User: What chemical problem does this site on the arginine repressor of Enterobacteriaceae pose for a minibinder?

Model: The surface is mostly polar, with serines, glutamines, lysines and arginines around a few leucines. A binder has to replace the water around those groups with well-placed partners of its own. Every structure and binding outcome here is computed, and none is measured.

User: The target sequence is MKEYDDYSAKEQQQLAVCQRLISEKSYLSQEEIRRDLQNEGFEGISQSTVSRLLKLLGAIKIRNTKGQKIYSVNPQRRPSPDAGRSIAEMVVSG

The starting binder is GEPELTEEEIDFFDDFIQESQEIAELLFRRAKTPRAKRRVKRFFIRLARRRFRDYRNAPRLVRFFRRVLEEIFRDAEEEMEEEERRRR

Predicted starting complex, target first:
């Protein structure tokens, strides 16, 4: 099976934007993330894609200052500035 | 409208999607006929009904899951087509 170089340029962009969104905003649900990704230009993006993006980012649910469980990137799995690189390599090095 | 989902319901629903997606995609890819694909869908709907049954909004959660499951299948099909294009 091909690994991370099989990601489309579109999916790689989706990963970068999704990571930015969940770092900057409080998302209670995958549907909220999906809507904002759609507004960022990813028309027709599915919750299935969002679920995969979150899994690839290593996103976890944490409680925010309002006590709501929101998606957040695990600080120990900081995403690479190189959006075209494998997230698995970041996990190994971090 | 419809009843609002509680935080606990949303959390459980999203976790169920995360846990289900990979195996649903796998079984969908293995299902070679429309009938087999319908069986995969039916299996996950039944599973969702069982997992959501203790929540007040169970019927709505099952309806939402059905929509997401259809998206999972569409995305899997798109990915298979994309993989074929890249091989060429």
């Amino acid at each position: 099976m091909k690994e991370y170089d099989d990601y489309s340029a579109k999916e790689q962009q989706q990963l970068a934007v999704c990571q930015r969104l969940i770092s900057e905003k409080s998302y209670l649900s995958q549907e909220e993330i999906r809507r904002d990704l759609q507004n960022e230009g990813f028309e027709g993006i599915s919750q299935s894609t969002v679920s995969r993006l979150l899994k690839l980012l290593g996103a976890i649910k944490i409680r925010n200052t309002k006590g709501q469980k929101i998606y957040s990137v695990n600080p120990q799995r900081r995403p690479s500035p190189d959006a075209g690189r494998s997230i698995a390599e970041m996990v190994v090095s971090g | 409208g419809e009843p609002e989902l509680t935080e606990e319901e949303i959390d459980f629903f999203d976790d169920f999607i995360q846990e289900s997606q990979e195996i649903a995609e796998l079984l969908f890819r293995r299902a070679k006929t429309p009938r087999a694909k319908r069986r995969v869908k039916r299996f996950f709907i039944r599973l969702a009904r069982r997992r959501f049954r203790d929540y007040r909004n169970a019927p709505r959660l099952v309806r939402f899951f059905r929509r997401v499951l259809e998206e999972i299948f569409r995305d899997a099909e798109e990915e298979m087509e994309e993989e074929e294009r890249r091989r060429r």

How do they meet?

Model: Binder helix 1 runs past target Q30, S51 and several basic residues, while helix 3 lies against target S46, Q47, S48 and R52.

User: What do E7D and D11W do together in helix 1? E7 forms a salt bridge with target R63 and a hydrogen bond to the K69 backbone, and D11 pairs with target K61 and K69.

Model: Predicted binding is far weaker, and the mutant has no reliable placement. Shortening one acid and replacing the other with a bulky ring may disrupt the charge pairs, though the two effects cannot be separated.

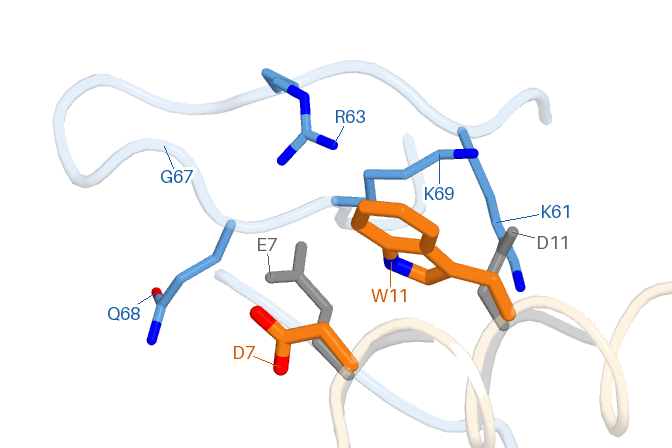
E7D and D11W are overlaid on the earlier pose near target K61, R63 and K69, with old side chains gray, new ones orange and target residues blue. Throughout, dashed lines are the polar contacts of just the one model drawn; the text counts only contacts that most of the models share.

User: Farther along helix 1, E25 forms a salt bridge with target R52. What about E25Q?

Model: It is expected to hurt, so the starting design stays. The pose becomes uncertain, and since glutamine is about the size of glutamate, the lost charge is the likely cause.

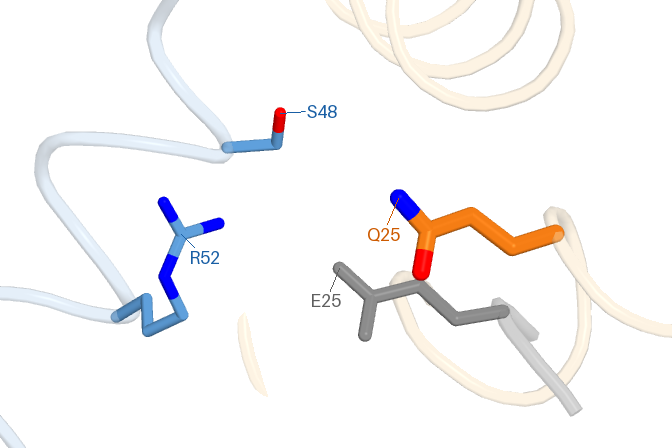
E25Q is shown with target S48 and R52.

User: And I17V with Q21N, in the same helix? I17 grazes target Q30, Q47 and S51, while Q21 rests against target S48 and hydrogen-bonds to its backbone and to S51.

Model: Predicted affinity rises, making this the best design so far. V17 remains marginal, N21 keeps only the S48 backbone bond, and binder D14 gains a hydrogen bond to target Q47. Smaller side chains may let the helix settle better, but neither mutation can take the credit alone.

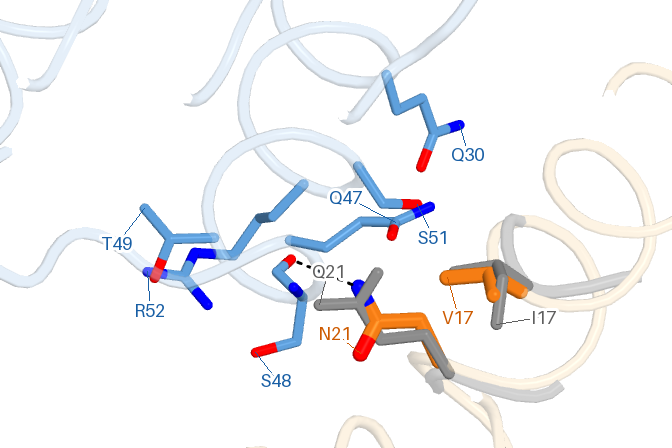
I17V and Q21N appear near target Q30, Q47, S48 and S51.

User: From there, what about D11N with R60K? D11 still pairs with target K61 and K69, and R60 in helix 3 has no lasting target contact.

Model: The pair is predicted to be neutral and is not kept. N11 trades both salt bridges for a hydrogen bond to K61. The contacts do not explain why this carries no apparent cost.

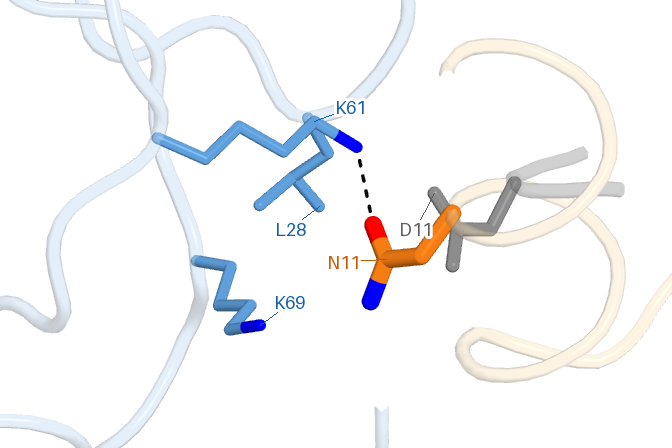
D11N is shown with target L28, K61 and K69.

User: I10 in helix 1 leans on target S29. How does I10T fare?

Model: Predicted binding is about the same, and I10 stays. Threonine also rests against S29, so its smaller branched side chain seems sufficient.

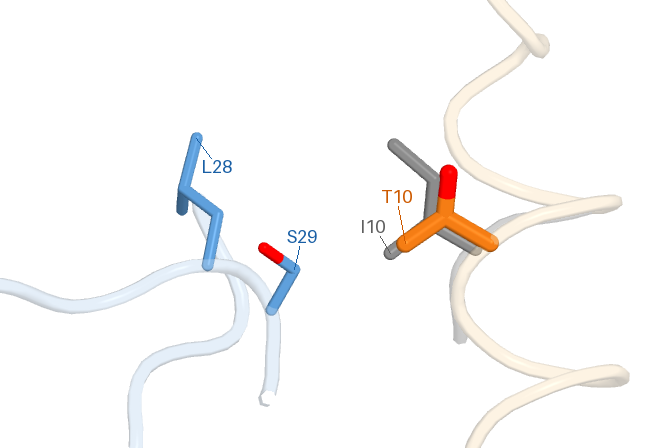
I10T sits beside target L28 and S29.

User: What if D11N comes alone, replacing the acid that pairs with target K61 and K69?

Model: The predicted effect is negative. N11 again makes only a hydrogen bond to K61, suggesting that these lysines prefer a charged partner. Why the mutant that also carries R60K fares better is unclear.

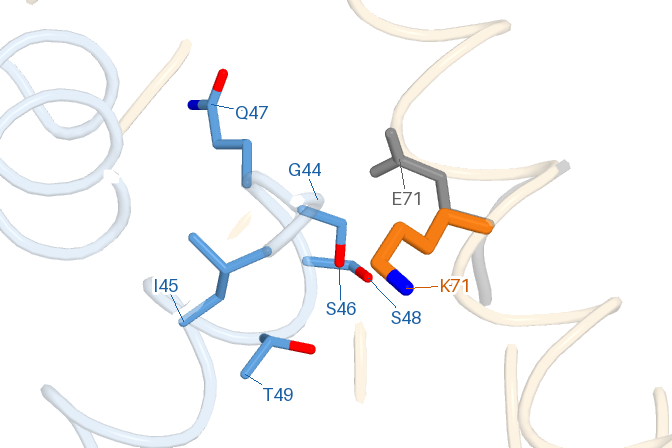
F13M is not drawn in this view of E71K near target S46, Q47 and S48.

User: To keep the sequence of mutants straight, the one just before lone D11N is F13M with E71K. F13 in helix 1 brushes target Q47, and E71 in helix 3 lies against target S46. What does that pair do?

Model: Predicted affinity falls sharply, with no dependable pose. The charge reversal is a plausible cause, although this pair does not isolate it. Neither this mutant nor lone D11N is carried forward.

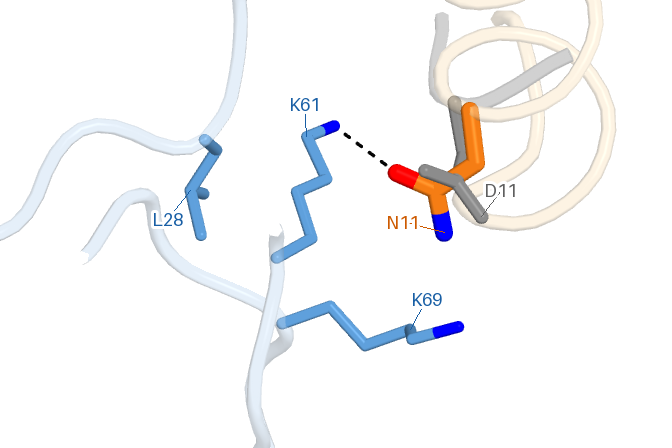
D11N appears alone among target L28, K61 and K69.

User: How about E71Y, putting a ring where glutamate meets target S46?

Model: It is predicted to be strongly deleterious. The binder cannot be placed reliably, perhaps because tyrosine is too bulky for this patch of small polar groups.

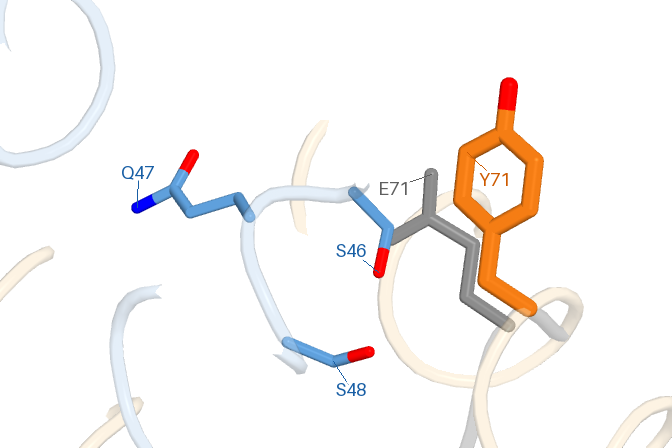
E71Y is overlaid on the earlier pose beside target S46, Q47 and S48.

User: Nearby in helix 3, V68 nestles against target Q47 and S48. What does V68H do?

Model: Predicted binding is much weaker, and no clear pose emerges. A larger, polar ring probably fits poorly in the space that valine fills.

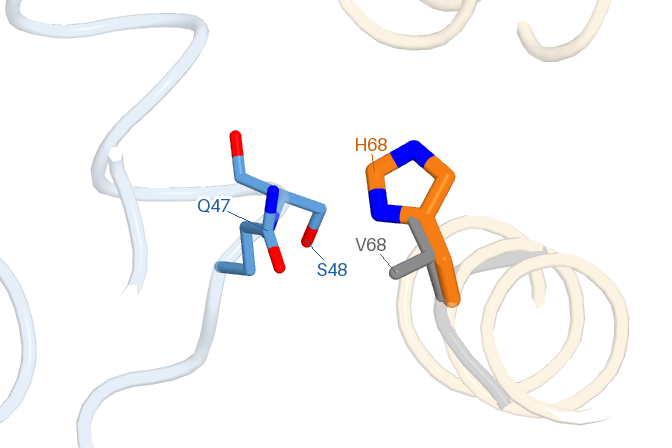
V68H is laid onto the earlier pose with target Q47 and S48.

User: And D11W with E71I, replacing the acids at target K61 and K69 and at target S46?

Model: The predicted effect is strongly negative, leaving the binding geometry unresolved. Hydrophobic side chains may be poor partners for both polar patches, but their shares of the loss are unknown.

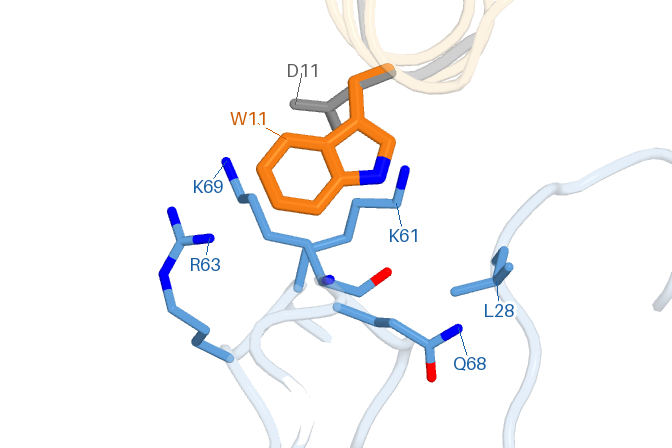
D11W is overlaid on the earlier pose near target K61, R63 and K69.

User: What does E71H do to the contact with target S46?

Model: Predicted affinity falls. H71 still lies against S46, so contact alone seems insufficient, and glutamate's shape or hydrogen bonding may matter.

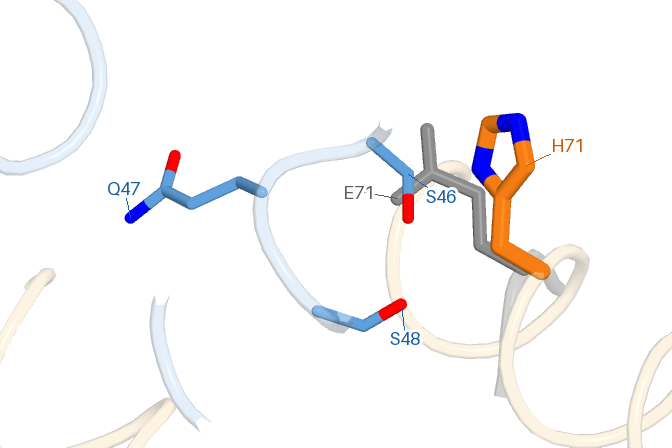
E71H is shown with target S46, Q47 and S48.

User: What about D14N with V17D in helix 1? D14 presses against target Q30 and hydrogen-bonds with Q30, Q47 and the target's Y71. V17 only skims target Q30, Q47 and S51.

Model: Together they are expected to hurt badly, and the pose is unreliable. N14 may disturb the hydrogen-bond network, D17 may bury an unpaired charge, or both.

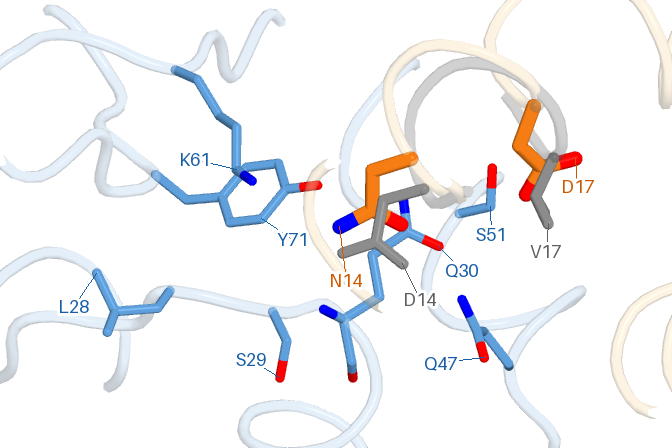
D14N and V17D are laid onto the earlier pose near target Q30, Q47, S51 and Y71.

User: What does E71K do by itself, next to target S46?

Model: Predicted binding is far weaker, with no settled pose, so this mutation needs no help from F13M to cause a large loss. S46 lies just before a target helix, and the exposed backbone NH groups at a helix start probably suit an acceptor better than a positive lysine.

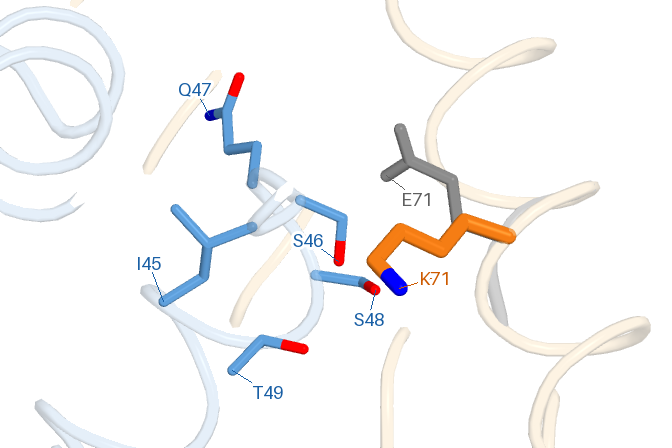
E71K is overlaid on the earlier pose beside target S46, Q47, S48 and T49.

User: In the best design so far, D75 of helix 3 only just reaches target S46, S48, T49 and R52. How does D75E fare?

Model: It is predicted to be beneficial and is kept. E75 hydrogen-bonds to S48 and T49, probably because the extra methylene brings its carboxylate within range. Elsewhere, binder D11 gains a backbone hydrogen bond and D15 a salt bridge, both with target K61, while binder D14 loses its bond to target Y71.

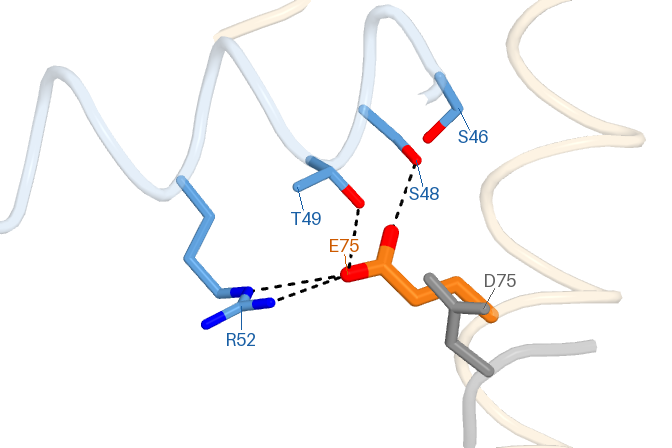
D75E appears with target S46, S48, T49 and R52.

User: Q18 in helix 1 hydrogen-bonds to the backbone of target S51. What about Q18M?

Model: Predicted binding is stronger, and the mutation carries forward. M18 gives up that bond and lies against target L54 and K55. Covering leucine and the hydrocarbon stem of lysine likely outweighs the lost polar contact.

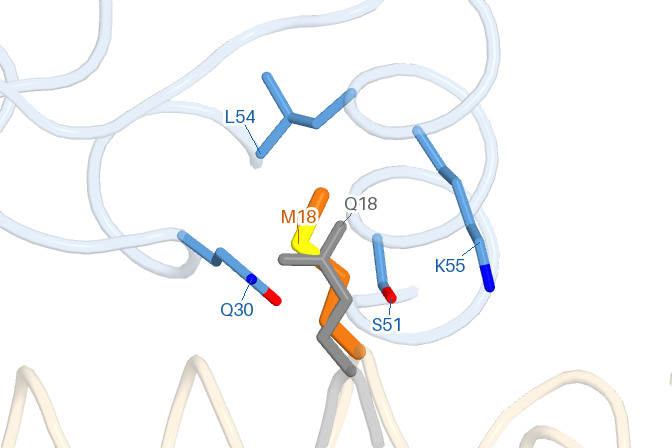
Q18M is shown near target S51, L54 and K55.

User: And E7Q with E79R? E7 in helix 1 now only grazes target Q68, as E79 in helix 3 does target R52.

Model: The predicted effect is positive, so both join the best design so far. Q7 hydrogen-bonds to the backbone of target L28, and R79 rests against R52 despite their like charges, as stacked arginines can.

Other contacts shift too. Binder N21 gains a hydrogen bond to target S51, E25 a salt bridge with target R52, and V68 contact with target S48. Binder D11 and E22 lose their salt bridges with target K69 and K55, respectively, and E71 loses a bond to the target's Q47 backbone. The gain may reflect this wider adjustment and cannot be assigned to either mutation.

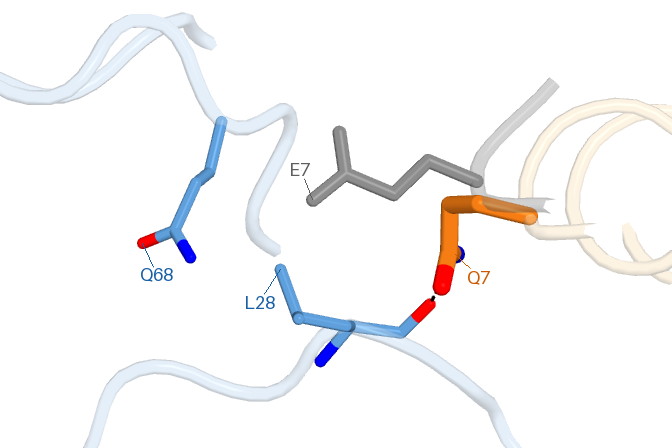
E7Q sits near target L28 and Q68.

User: Binder E71 now touches target S46 and hydrogen-bonds to the S48 backbone. What does E71Q do?

Model: Predicted affinity is essentially unchanged, and E71 stays. Glutamine keeps both contacts, suggesting that shape and an accepting oxygen matter more here than negative charge.

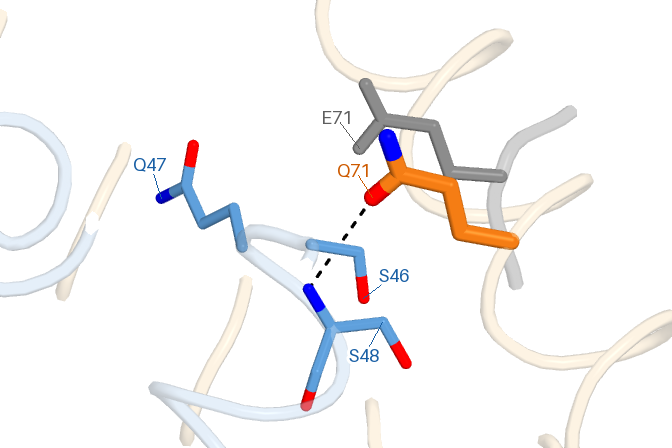
E71Q is shown with target S46, Q47 and S48.

User: Which design is best overall?

Model: It carries E7Q, I17V, Q18M, Q21N, D75E and E79R, with a confidently modelled interface and far stronger predicted binding than the start. Its sequence is GEPELTQEEIDFFDDFVMESNEIAELLFRRAKTPRAKRRVKRFFIRLARRRFRDYRNAPRLVRFFRRVLEEIFREAEERMEEEERRRR

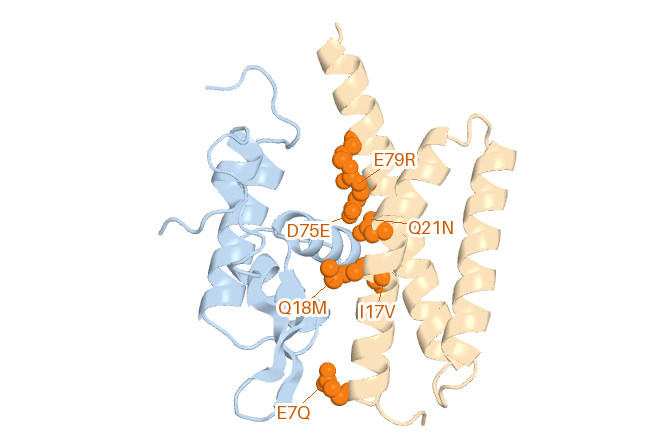
The final complex shows the target in pale blue and the binder in pale orange, with mutated side chains as orange spheres.

User: What does this target want from a binder?

Model: On helix 1, the predictions favor acids facing basic residues, with D11 at target K61 and E25 at target R52, and a flexible hydrophobic M18 against target L54 and K55. Binder D14 bonds with target Q30 and Q47, and D15 pairs with target K61, though neither is tested alone. Position 10 accepts isoleucine or threonine.

On helix 3, they favor compact V68, glutamate or glutamine at 71, and an acid at 75 long enough to reach target S46, S48 and T49. Binder V17 with N21, and Q7 with R79, are supported only as pairs.

The predictions argue against removing the charge at binder position 11 or 25, placing histidine at 68, putting lysine or a ring at 71, and combining D14N with V17D.